# Exploring a nanobody against a staphylococcal YlbF family regulator

The target is a YlbF family regulator from Staphylococcus, possibly just one domain of it.

Target sequence: MYDKAEIIAKAQALSDQIKALETVKEYQKVEQQIHRNHHIDAWMADLKQRQKQSVNLQNYGKMEAFKRSEAEIAEIQQKINALPIVTEFRDAQADANDLLQMMINTMADQLNAAHHKQ

Starting nanobody sequence: QVQLVESGGGSVQAGGSLRLSCAASGNISRIKIMGWFRQAPGKEREGVAALYKDDGSTYYADSVKGRFTVSLDNAKNTVYLQMNSLKPEDTALYYCAANTIWLPFGVLDADWYPYWGQGTQVTVSA

Residues are numbered sequentially along each chain, not by an antibody scheme. All structures and outcomes here come from computation, and none has been measured.

The site is helical. The nanobody's CDR3 loop covers a hydrophobic patch that includes the target's Ile34, Met44, Val86 and Phe89, and reaches the polar Lys48, Gln51 and Lys52. CDR2 lies near the target's Arg90, Gln93 and Asn97, and CDR1 meets its Phe66 and Glu70.

Each candidate adds one mutation to the working design, the best so far, and is compared with it.

## Asn99Leu

What happens when the binder's polar Asn99, in CDR3, becomes leucine?

Result: The mutation is predicted to boost binding, and it enters the working design. Asn99 donates or accepts a hydrogen bond with the target's Gln51, whereas leucine only grazes that residue. The bond appears dispensable, though the contacts do not explain the gain.

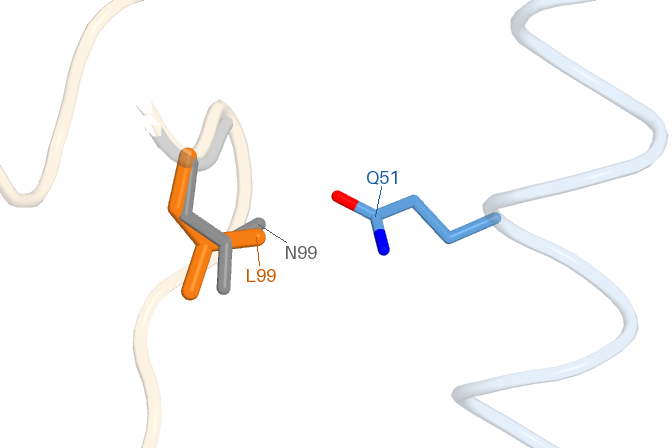
Asn99Leu beside the target's Gln51, with the old side chain gray, the new one orange and target residues blue. Only one of the repeated predictions is pictured each time, with dashes for its possible hydrogen bonds; a bond that most other predictions lack is treated as absent in the text.

## Asp55Asn

How does the binder respond to swapping an acid for its neutral amide in CDR2?

Result: The predicted gain is large, so Asn55 is carried forward. Asp55 forms a salt bridge with the target's Arg90. With asparagine the pose shifts, and the residue hydrogen-bonds to Gln93, rests against Ala94 and makes a backbone hydrogen bond with Asn97.

The binder's Tyr52 moves from Arg90 to Gln93, and Ser57 settles against Gln93 and Asn97, while Thr58 and Tyr60 lose contacts. An amide can both donate and accept hydrogen bonds, which may suit this amide-rich stretch of the target.

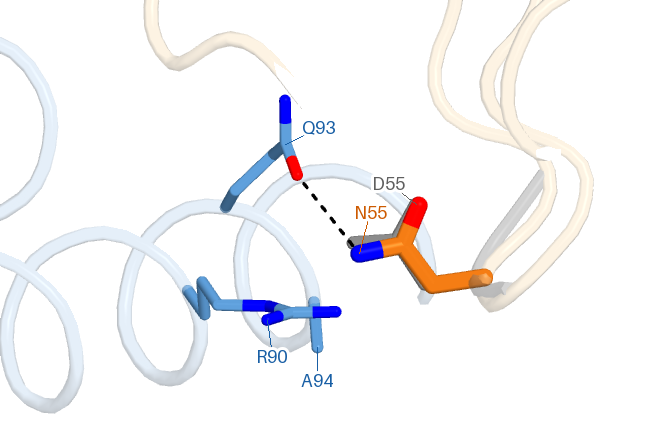
Asp55Asn with the target's Arg90, Gln93 and Ala94, the old binder laid onto the new pose.

## Gly56Pro

What if the next CDR2 residue changes from flexible glycine to rigid proline?

Result: By the model, this candidate is far less likely to bind, and it is dropped. Glycine brushes the target's Asn97, while proline has no lasting contact. The binder's Asn55 loses its hydrogen bonds to Gln93 and Asn97, and Ser57 leaves Asn97. Proline's restricted backbone probably distorts the loop, which a new contact between the binder's Leu103 and the target's Met44 does not offset.

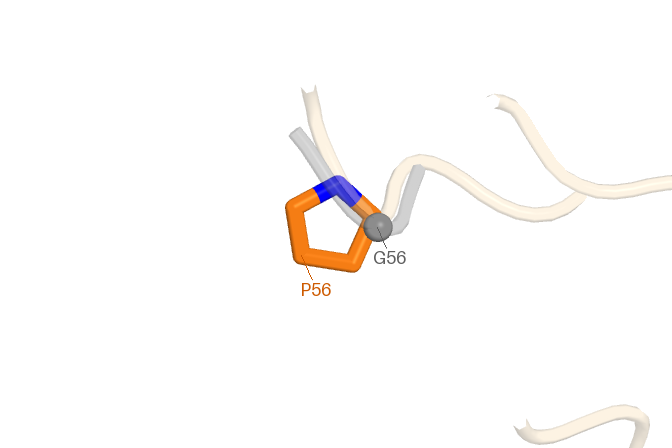
Gly56Pro, with the old binder laid onto the new pose and no target residue close enough to draw.

## Pro104Ile

How does branched isoleucine compare with proline in CDR3?

Result: It is predicted to diminish binding sharply, so proline stays. Both residues lie against the target's Ile34, Met44 and Phe89, and isoleucine also reaches Ile80. However, the binder's Phe105 leaves Ile40, and Asn55 loses its hydrogen bonds. Proline may set a loop shape that matters more than extra hydrophobic contact.

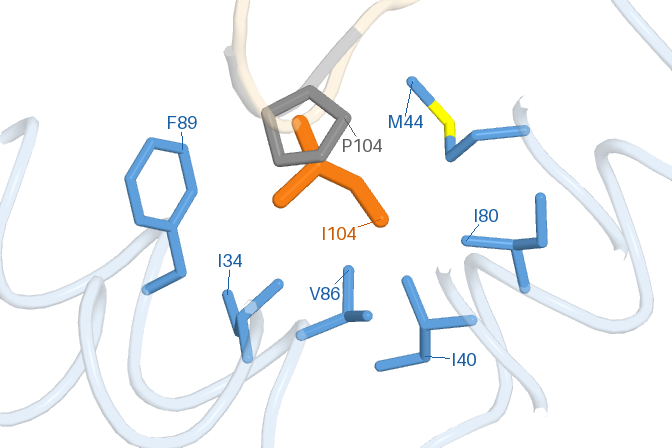
Pro104Ile among the target's Ile34, Ile40, Met44, Ile80, Val86 and Phe89.

## Asp54Lys

What does reversing the charge at CDR2 position 54 do?

Result: A predicted loss follows, and the working design keeps aspartate. Asp54 forms a salt bridge with the target's Arg90, whereas lysine finds no stable partner. The likely cost is replacing an attractive pair with two positive charges.

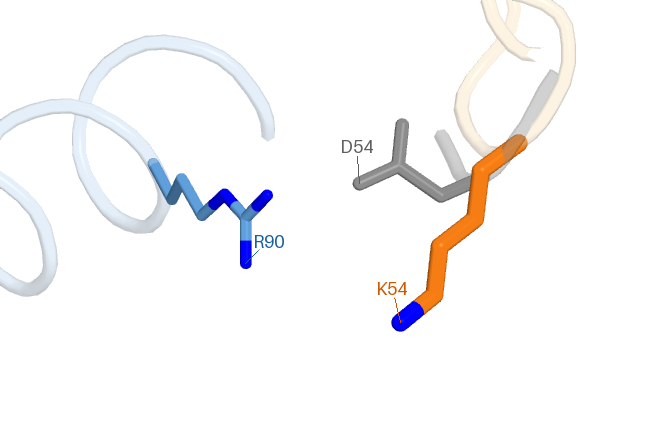
Asp54Lys near the target's Arg90.

## Ser57His

What happens when CDR2's small Ser57 gives way to a histidine ring?

Result: The model makes this candidate less likely to bind, and it is set aside. Serine hydrogen-bonds to the backbone of the target's Gln93 and nestles against Gln93 and Asn97. Histidine still touches Gln93, but bonds to Tyr27 and gives up Asn97. A short hydroxyl side chain seems to fit closer to the helix.

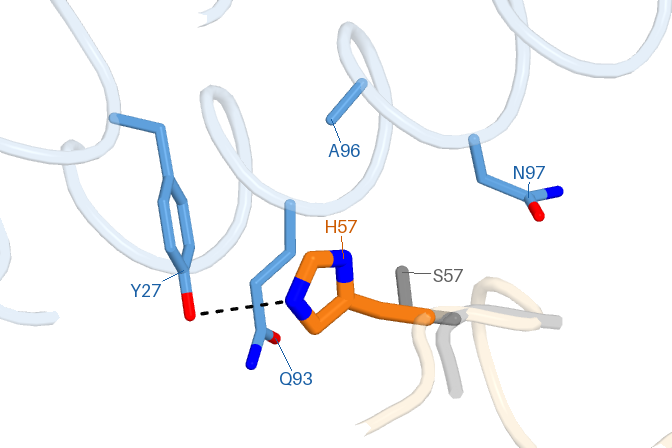
Ser57His with the target's Tyr27, Gln93, Ala96 and Asn97.

## Asp54Glu

Does lengthening the acid at CDR2 position 54 matter?

Result: Predicted binding is about the same, and Asp54 remains. Glutamate preserves the salt bridge with the target's Arg90, although the binder's Ser57 slips off Asn97. Together with the lysine candidate, this suggests that charge counts for more than length here.

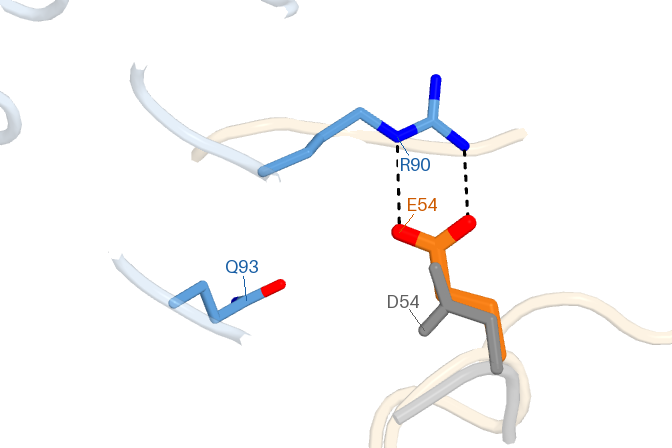
Asp54Glu with the target's Arg90 and Gln93.

## Pro104Trp

How does a large aromatic side chain fare at CDR3 position 104?

Result: The predicted loss is large, and tryptophan is discarded. It keeps proline's contacts with the target's Ile34, Met44 and Phe89 and adds Ile40, which the binder's Phe105 loses. As with isoleucine, a bigger side chain may crowd its neighbor or remove proline's hold on the loop.

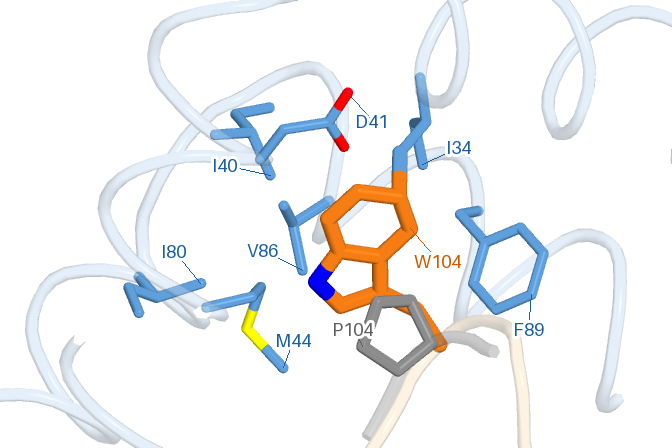
Pro104Trp among the target's Ile34, Ile40, Asp41, Met44, Ile80, Val86 and Phe89.

## Asp109Gln

What follows from replacing this CDR3 acid with neutral glutamine?

Result: Predicted binding hardly changes, and the mutation is not adopted. Aspartate's salt bridge with the target's Lys48 disappears, with no steady contact in its place. The binder's Asp111 also loses its bridge to Lys52. These pairs may contribute little because water competes for their charges.

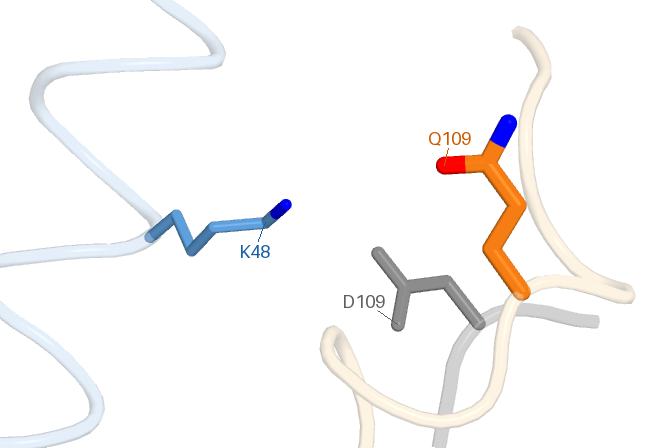
Asp109Gln near the target's Lys48.

## Arg30Ser

What if CDR1's long, positive Arg30 shrinks to serine?

Result: The model sees essentially no difference, so arginine stays. Arg30 forms a salt bridge with the target's Glu70, while serine makes no consistent contact. This charge pair also appears optional.

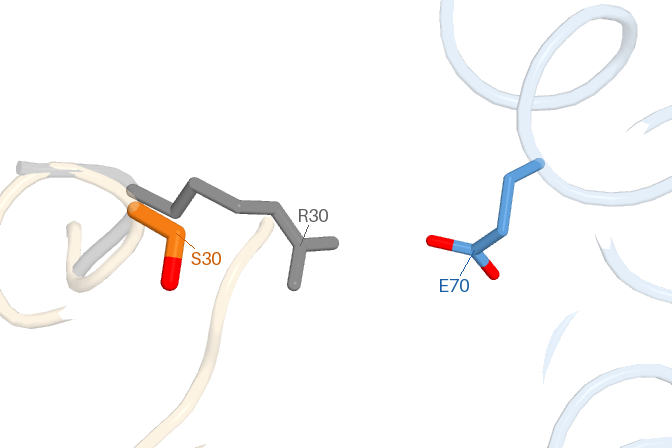
Arg30Ser near the target's Glu70.

## Tyr52Thr

How does threonine compare with the aromatic Tyr52 in CDR2?

Result: Threonine is predicted to diminish binding greatly and is not kept. Tyrosine lies against the target's Gln93, but the shorter threonine has no steady contact. A new hydrogen bond from the binder's Tyr59 to Gln93 does not compensate, suggesting that the ring's reach and broad surface matter.

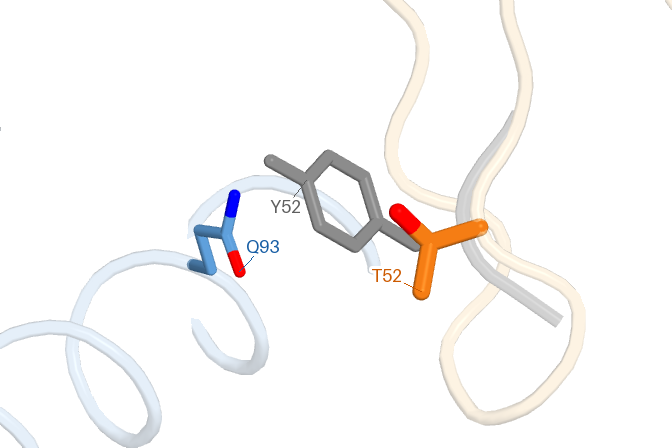
Tyr52Thr near the target's Gln93.

## Ser57Gln

What does a longer, flexible polar side chain do at CDR2 position 57?

Result: This candidate is much less likely to bind, by the model, and serine is retained. Glutamine trades serine's contacts with the target's Gln93 and Asn97 for Ala94, and the pose shifts. The binder's Tyr52 and Asn55 lose their Gln93 contacts, and Asp54 loses its bridge to Arg90. Despite new contacts elsewhere, both larger replacements point to a preference for a small residue.

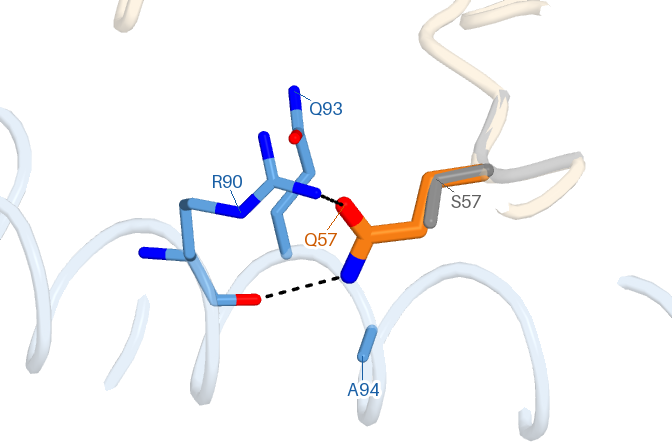
Ser57Gln with the target's Arg90, Gln93 and Ala94, the old binder laid onto the new pose.

## Val107Ser

What happens when CDR3's hydrophobic Val107 becomes polar serine?

Result: There is a predicted gain, and Ser107 joins the working design. Neither residue holds a steady contact with the target, so the effect is probably indirect.

The binder's Thr100 gains backbone and side-chain hydrogen bonds with the target's Gln51, and Arg30 meets Phe66. Meanwhile, Pro104 leaves Phe89, and Phe105 leaves Ile34 and Ile40. Serine may let CDR3 settle differently.

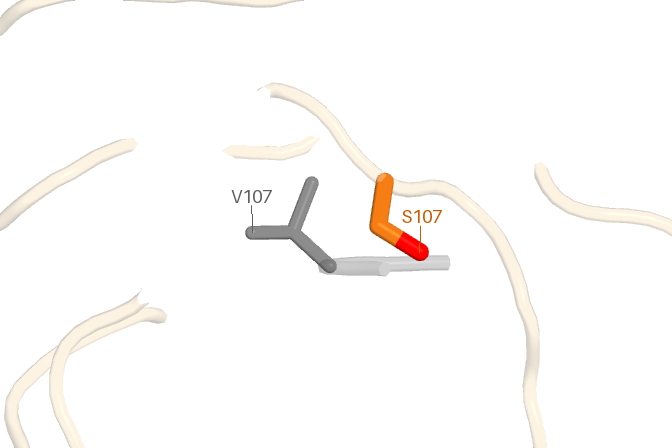
Val107Ser, with no target residue close enough to draw.

## Tyr59Leu

How does the binder fare with leucine in place of CDR2's Tyr59?

Result: A large loss is predicted, so tyrosine stays. Tyr59 only skims the target's Tyr27, and leucine has no lasting contact, which hardly explains so large an effect. Elsewhere, the binder's Thr100 loses its backbone bond to Gln51 and Pro104 leaves Val86, while Phe105 regains Ile34 and Ile40. Tyrosine may help support the binding loops.

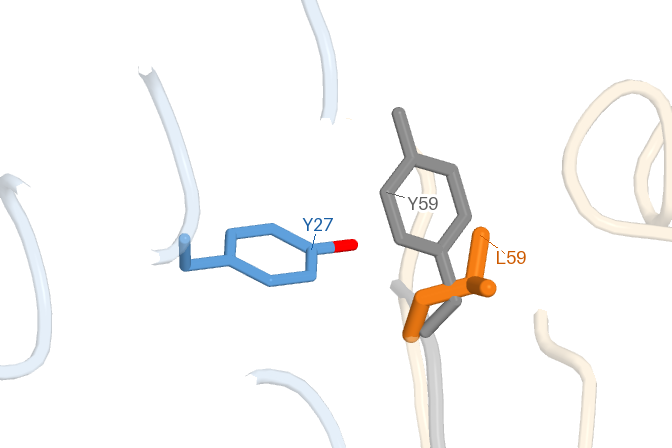
Tyr59Leu near the target's Tyr27.

## Gly56His

What does histidine do in place of CDR2's Gly56?

Result: Predicted binding stays roughly level, and glycine remains. Both residues make only glancing contact with the target's Asn97. There is evidently room for a side chain, so proline's penalty probably comes from its backbone constraint.

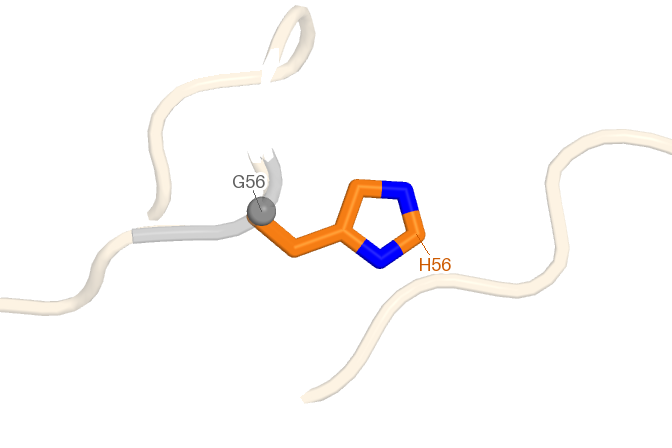
Gly56His, with no target residue close enough to draw.

## The final design

The best design overall carries Asn99Leu, Asp55Asn and Val107Ser. It is predicted to bind far better than the starting nanobody, and its modelled interface is confident.

Final sequence: QVQLVESGGGSVQAGGSLRLSCAASGNISRIKIMGWFRQAPGKEREGVAALYKDNGSTYYADSVKGRFTVSLDNAKNTVYLQMNSLKPEDTALYYCAALTIWLPFGSLDADWYPYWGQGTQVTVSA

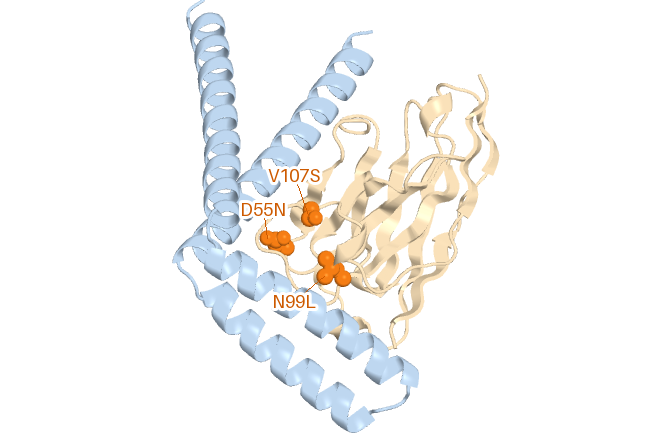
The final complex, with the target pale blue, the binder pale orange and side chains that differ from the start as orange spheres.

## What this target wants from a binder

In CDR2, the predictions favor a close fit around the target's Arg90, Gln93 and Asn97: aromatic Tyr52, an acid at 54, neutral Asn55 and small Ser57. Tyr59 is favored despite little direct contact.

In CDR3, they favor Pro104 against the target's hydrophobic patch, with leucine at 99 and serine at 107 probably acting indirectly. The binder's Ile101, Trp102 and Trp112 add hydrophobic contact, and Thr100 bonds to the target's Gln51, though none of these is mutated here. The salt bridges from the binder's Arg30 and Asp109 each appear expendable.

The predictions argue against lysine at binder position 54, proline at 56, larger side chains at 57 or 104, and smaller nonaromatic replacements for Tyr52 or Tyr59.